# Editing a minibinder against an anti-sigma factor antagonist

A phenylalanine sits among acidic residues in the loops of this target, an anti-sigma factor antagonist from Streptomycetaceae. Beside it, helices present a largely hydrophobic surface.

Target sequence: MGRGGDDSARPVEVAVRRSGGAMVLAVRGELDLDSFEPLRAALSEAVRQDASLVVVDMSQVTFCDSSTMNVLLRADADLGPGRLRIAAPSPFVARLFGLVGLQMVLPLRDTVEEALAGSEDLA

Starting binder, 68 residues: SLIERAGEAANSPNPEKELKKLEREVYRRIKEAKREGDEEELKYVLEANEHIFVYLFDLMMERRRRNQ

Structure prediction before any mutation:
Amino acid sequence: MGRGGDDSARPVEVAVRRSGGAMVLAVRGELDLDSFEPLRAALSEAVRQDASLVVVDMSQVTFCDSSTMNVLLRADADLGPGRLRIAAPSPFVARLFGLVGLQMVLPLRDTVEEALAGSEDLA
Amino acid sequence: SLIERAGEAANSPNPEKELKKLEREVYRRIKEAKREGDEEELKYVLEANEHIFVYLFDLMMERRRRNQ
């Protein structure tokens, strides 16, 4: 197994499930410029479906970079106010988001359950 | 230093390109430092990553403002 130029062959996995009227996107892996496409595609699909609430579960995300933040912000803009929430960012990810004040733009919650709070009203 | 390189990249003719290239290098070094248990290196590259991340966020927000 090569360590070098094939890092792009380590796909991020996104598992999609419904919880009431919400879509939960469970992301696993290291999110960066080479690997964010599955997340971008899942968010794009949620936008096309006009999802009333999308929760991005980041509990299994080990790394996150600036390209991932841009993907999240674009999805937030496309979905409209209050429809995108971030759940369970790791200490590493939470620190990066805190440096730029992302929590002032996107709701961040400690758990998926907290991020889903009130989703019954959206259904 | 990586922080000086981040500043130079931010002031280059292609700041986003150079900063993203540096971000990728720094992420490789973060992963390596974690695998090796090199705490001094890890502290150093994590600090550098924070500077790069802020630069890139600023560029992204500036571009969004210009494109509105």

That phenylalanine is target Phe63. The binder's second helix lies along the loops, while its third crosses target Met69, Leu96 and Val100. All structures and changes in binding here are computed, not measured. Each mutant is compared with the parent sequence, meaning the best design so far.

## E50S/F53D

Binder Glu50 forms a salt bridge with target Arg95 and touches Leu99. Binder Phe53 rests against target Asp65, Ser66, Met69, Leu96 and Val100. Replacing both is predicted to be neutral, and the parent sequence stays.

Ser50 makes little contact, but Asp53 hydrogen-bonds to the target's Ser66 backbone, which may help offset the losses.

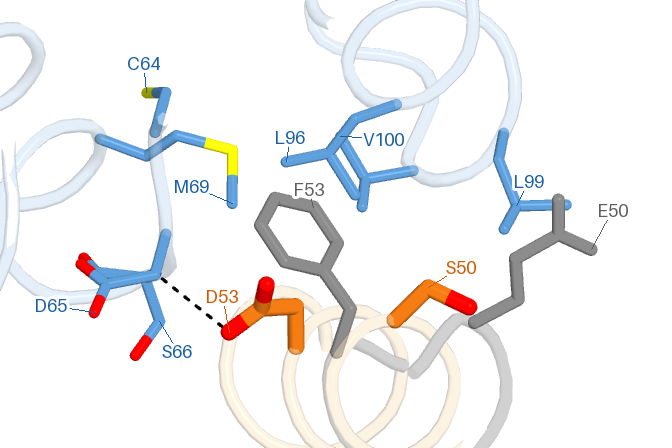
E50S/F53D, with old side chains gray, new ones orange, and target residues including Ser66, Met69 and Leu96 blue. Here and below, any dashes link polar atoms that lie close in one sampled model; the text goes by what most predictions agree on, which may be fewer bonds.

## F57L

Binder Phe57, in the third helix, lies against target Met69 and Val100. Leucine is predicted to bind much worse. The mutant has no reliable placement, but a smaller side chain plausibly leaves this hydrophobic patch underfilled.

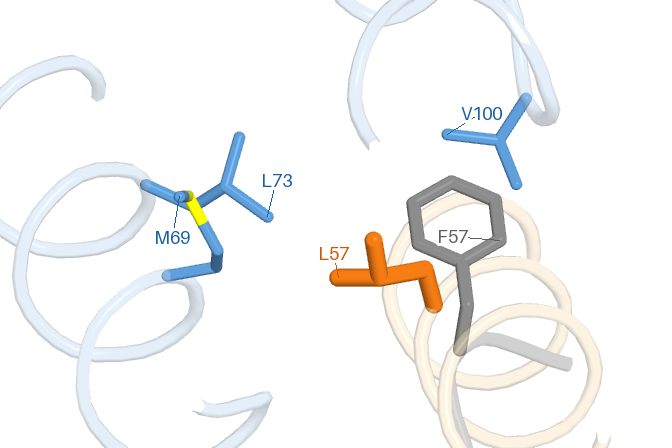
F57L beside target Met69, Leu73 and Val100.

## V54W

Binder Val54 only grazes target Leu99 and Val100. The calculation strongly disfavors tryptophan and yields no trustworthy arrangement. Light contact need not mean spare room, and the indole may be too large.

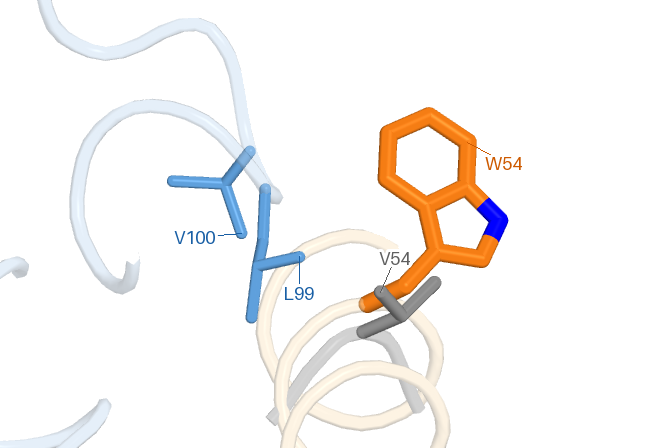
V54W beside target Leu99 and Val100.

## F53G

This edit removes the binder ring that spans target Met69, Leu96 and Val100. The mutant comes out behind in the prediction, with its position uncertain. Glycine offers no side chain for packing or hydrogen bonding, and may also loosen the helix.

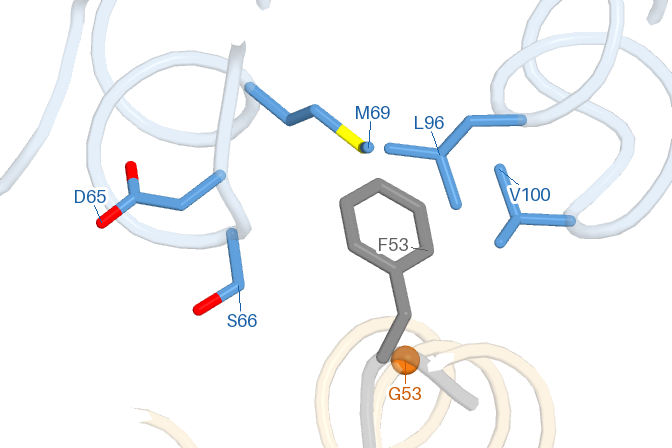
F53G with target Asp65, Ser66, Met69, Leu96 and Val100.

## E50W/R64Q

Binder Glu50 pairs with target Arg95, while binder Arg64 touches target Leu73 near the similarly charged Arg74. Together the edits are predicted to be highly deleterious. No dependable structure emerges; losing the salt bridge could matter, but either edit could be responsible.

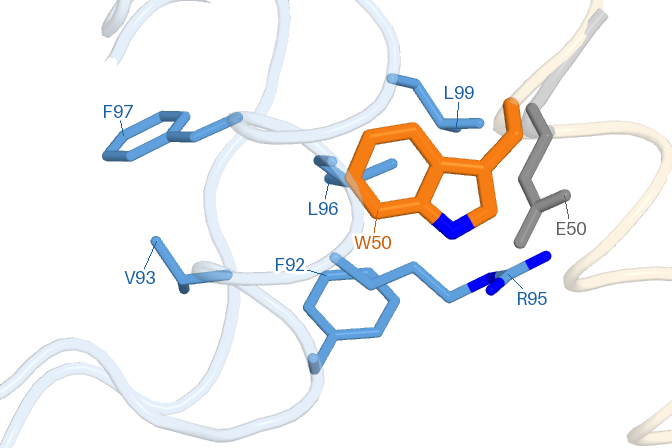
E50W overlaid on the parent complex, near target Phe92, Arg95 and Leu99.

## E23H/N49I

Binder Glu23, in the second helix, hydrogen-bonds to the side chain and backbone of target Ser66. Binder Asn49 skims target Phe92 and Leu96. This mutant falls far behind in the prediction and cannot be placed reliably. Disrupted bonding to Ser66 is one possible cause, though the edits are not separated.

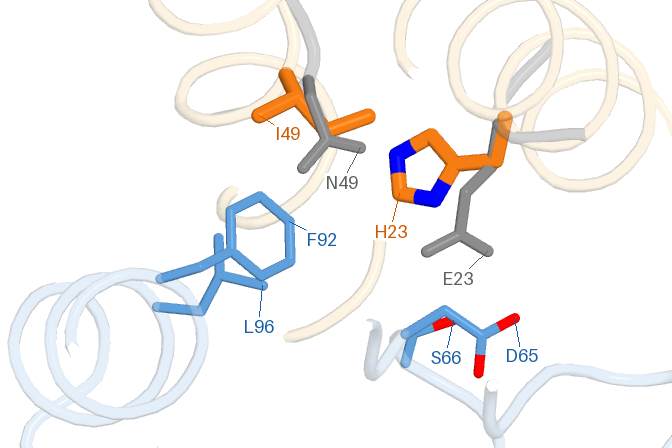
E23H/N49I overlaid on the parent complex, with target Asp65, Ser66, Phe92 and Leu96.

## E23Q

Binder Glu23 also lies close to the negative charge of target Asp65. Glutamine, similar in shape but uncharged, is predicted to bind much worse. No clear binding mode results. Perhaps the carboxylate's hydrogen bonds to target Ser66 outweigh any repulsion.

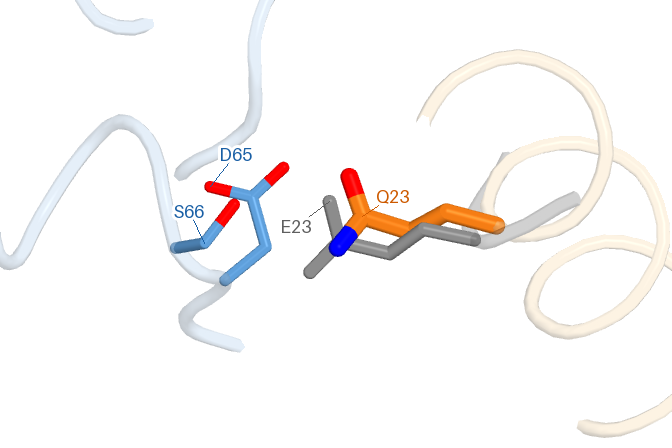
E23Q overlaid on the parent complex, beside target Asp65 and Ser66.

## F53N/R64D

Binder Phe53 covers the patch around target Met69, and binder Arg64 meets target Leu73. The pair of edits is strongly disfavored by the calculation. Without a credible structure, the loss of the ring cannot be disentangled from the charge reversal.

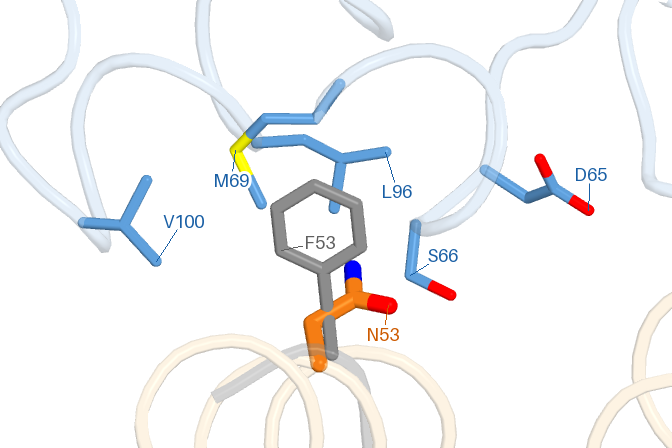
F53N overlaid on the parent complex, near target Ser66, Met69 and Leu96.

## M60I

Binder Met60, late in the third helix, contacts target Met69, Asn70 and Leu73. Isoleucine is predicted to be highly beneficial and enters the parent sequence.

Ile60 rests on target Asn70, while binder Phe53 gains contact with target Phe97. A shorter, less flexible side chain may seat the helix better, although these contacts hardly explain so large a gain.

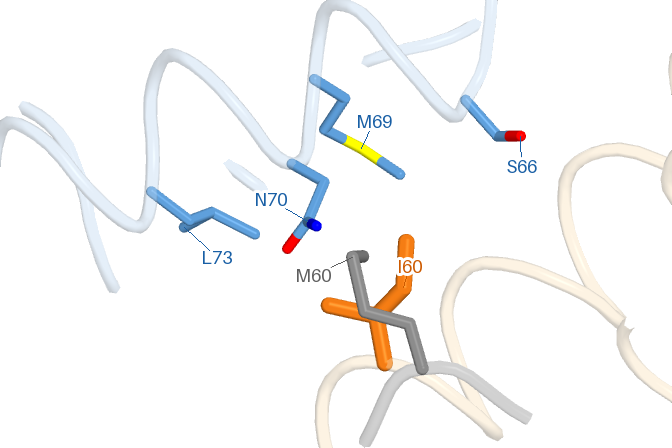
M60I with target Ser66, Met69, Asn70 and Leu73.

## F53N

Binder Phe53 now reaches target Phe97 as well as Met69, Leu96 and Val100. Asparagine is predicted to be neutral and is not kept.

Asn53 gives up those contacts and hydrogen-bonds to the target's Ser66 backbone, while binder Glu23 loses its bonds to that serine. As with aspartate earlier, a polar contact may compensate for lost packing.

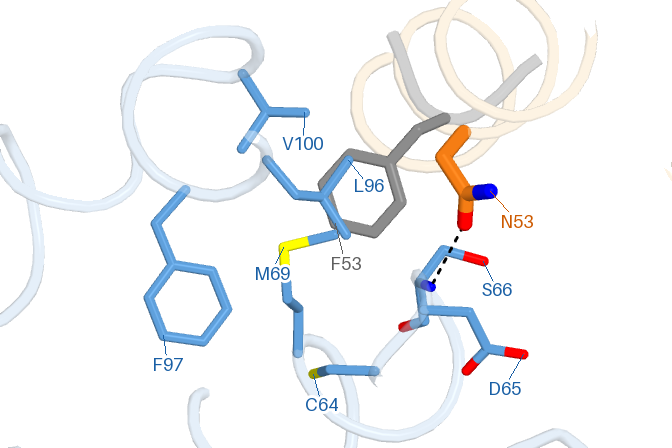
F53N near target Asp65, Ser66, Met69 and Phe97.

## N49F/L56F

Binder Asn49 lightly brushes target Phe92 and Leu96, and binder Leu56 touches target Ser66. The mutant comes out ahead in the prediction, so both edits carry forward.

Phe49 nestles against target Phe63, Asp65, Phe92 and Leu96, while Phe56 stays on Ser66. Binder Tyr27 also gains hydrogen bonds to target Glu30 and Asp32. Fuller hydrophobic packing is a likely reason, but neither edit is tested alone.

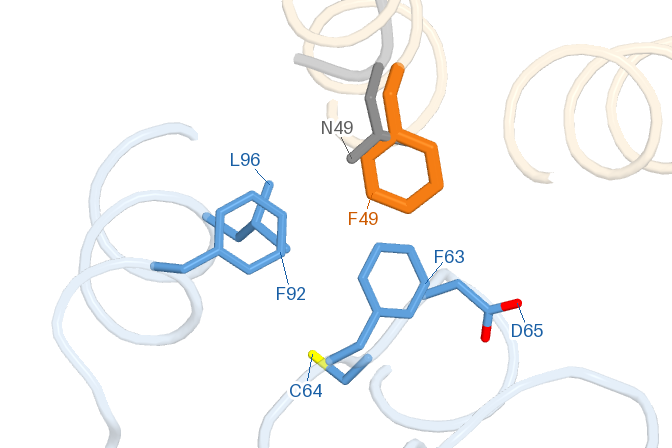
N49F among target Phe63, Asp65, Phe92 and Leu96.

## Y27R

Binder Tyr27, in the second helix, leans on target Phe63 while hydrogen-bonding to Glu30 and Asp32. Arginine is predicted to bind better and joins the parent sequence.

Arg27 keeps the Phe63 contact and forms salt bridges with both acids, and binder Lys31 now pairs with target Asp32. Arginine probably suits this spot because its long chain can pack while its tip supplies complementary charge.

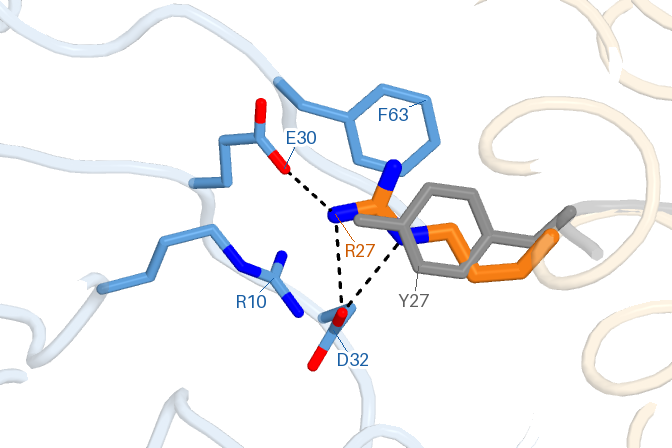
Y27R with target Arg10, Glu30, Asp32 and Phe63.

## F53Y

Binder Phe53 sits against target Asp65, Met69, Leu96, Phe97 and Val100. Adding a hydroxyl is predicted to be deleterious.

Tyr53 hydrogen-bonds to the target's Cys64 backbone but loses Phe97. Binder Val54 and Ile60 also lose contact with target Val100 and Met69, respectively. Accommodating the longer side chain may disturb neighboring packing.

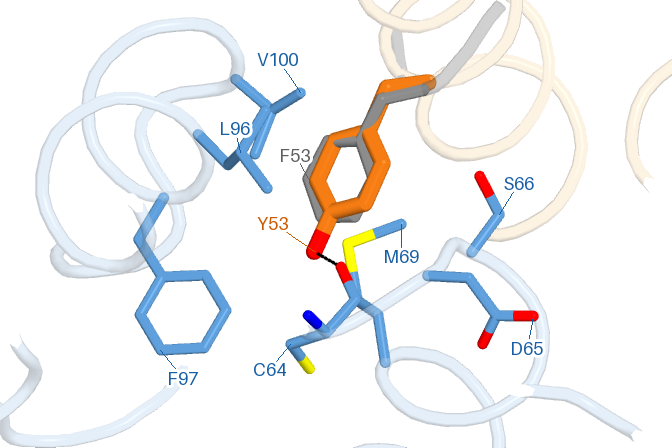
F53Y near target Cys64, Met69, Phe97 and Val100.

## E50K

Binder Glu50 still pairs with target Arg95 and touches Leu99. The calculation strongly disfavors lysine.

Lys50 retains the Leu99 contact, but the salt bridge disappears, the binder shifts, and its Leu46 leaves target Phe92. Since serine is tolerated alongside F53D, repulsion from Arg95 may matter beyond the missing bridge.

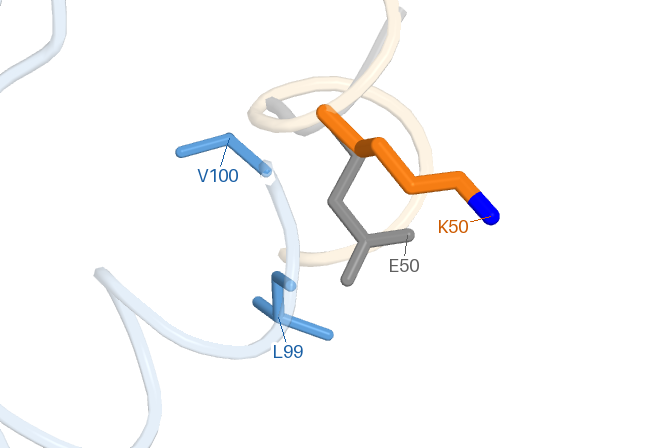
E50K near target Leu99 and Val100, with the parent binder overlaid on the mutant complex.

## E32D

Binder Glu32, in the second helix, makes no consistent contact with the target. Aspartate is predicted to be neutral and is not adopted. It finds no steady partner either, which probably explains the indifference.

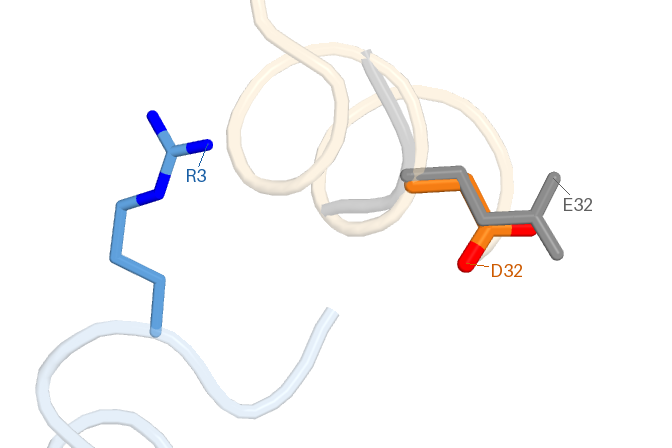
E32D with target Arg3.

## K31Y

Binder Lys31 forms a salt bridge with target Asp32. Tyrosine is predicted to bind much worse.

Tyr31 lies against target Glu30 and Phe63, while binder Arg27 trades its bridge to target Glu30 for one to Asp34. The added packing apparently cannot replace the original charge pairing.

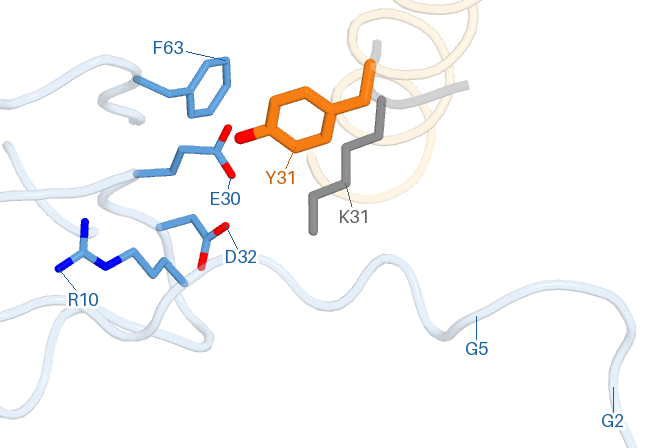
K31Y near target Glu30, Asp32 and Phe63.

## R27F

Binder Arg27 bridges target Glu30 and Asp32 and touches Phe63. Phenylalanine comes out far behind in the prediction.

The ring contacts target Asp32 and Phe63 but offers the acids no polar partner. The predicted order of arginine, tyrosine, then phenylalanine suggests that salt bridges serve best here and packing alone least.

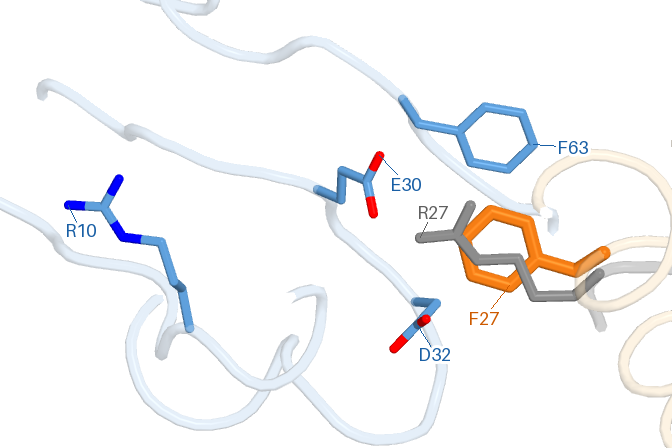
R27F with target Arg10, Glu30, Asp32 and Phe63.

## What this target wants from a binder

The best design carries Y27R/N49F/L56F/M60I. Its interface is modelled with confidence, and it is predicted to bind far better than the starting binder.

Final sequence: SLIERAGEAANSPNPEKELKKLEREVRRRIKEAKREGDEEELKYVLEAFEHIFVYFFDLIMERRRRNQ

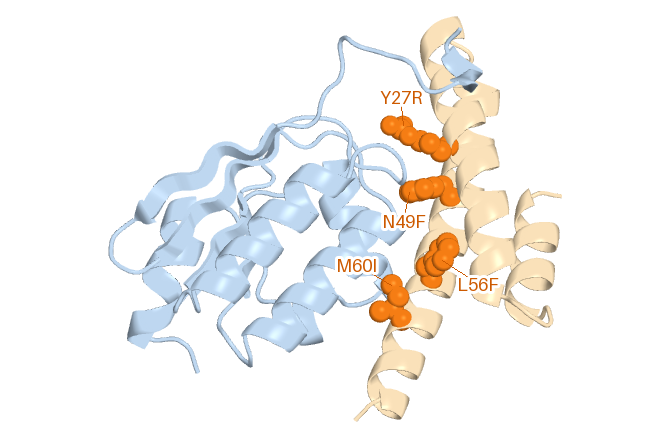
The final complex, with the target pale blue, the binder pale orange, and side chains that differ from the start as orange spheres.

On the binder's second helix, the predictions favor specific polar partners: positive Arg27 and Lys31 facing target Glu30 and Asp32, and the Glu23 carboxylate accepting hydrogen bonds from target Ser66.

On the third helix, they favor well-fitted hydrophobic side chains: Phe49 and Phe56 as a pair, Phe57 over target Met69 and Val100, and Ile60 beside target Asn70. Binder Glu50 adds a negative partner for target Arg95. Phenylalanine suits position 53, although a small polar residue that bonds to the target's Ser66 backbone can do about as well.

The predictions argue against aromatic replacements for binder Arg27 or Lys31, glutamine at 23, lysine at 50, glycine or tyrosine at 53, tryptophan at 54, and shrinking Phe57 to leucine.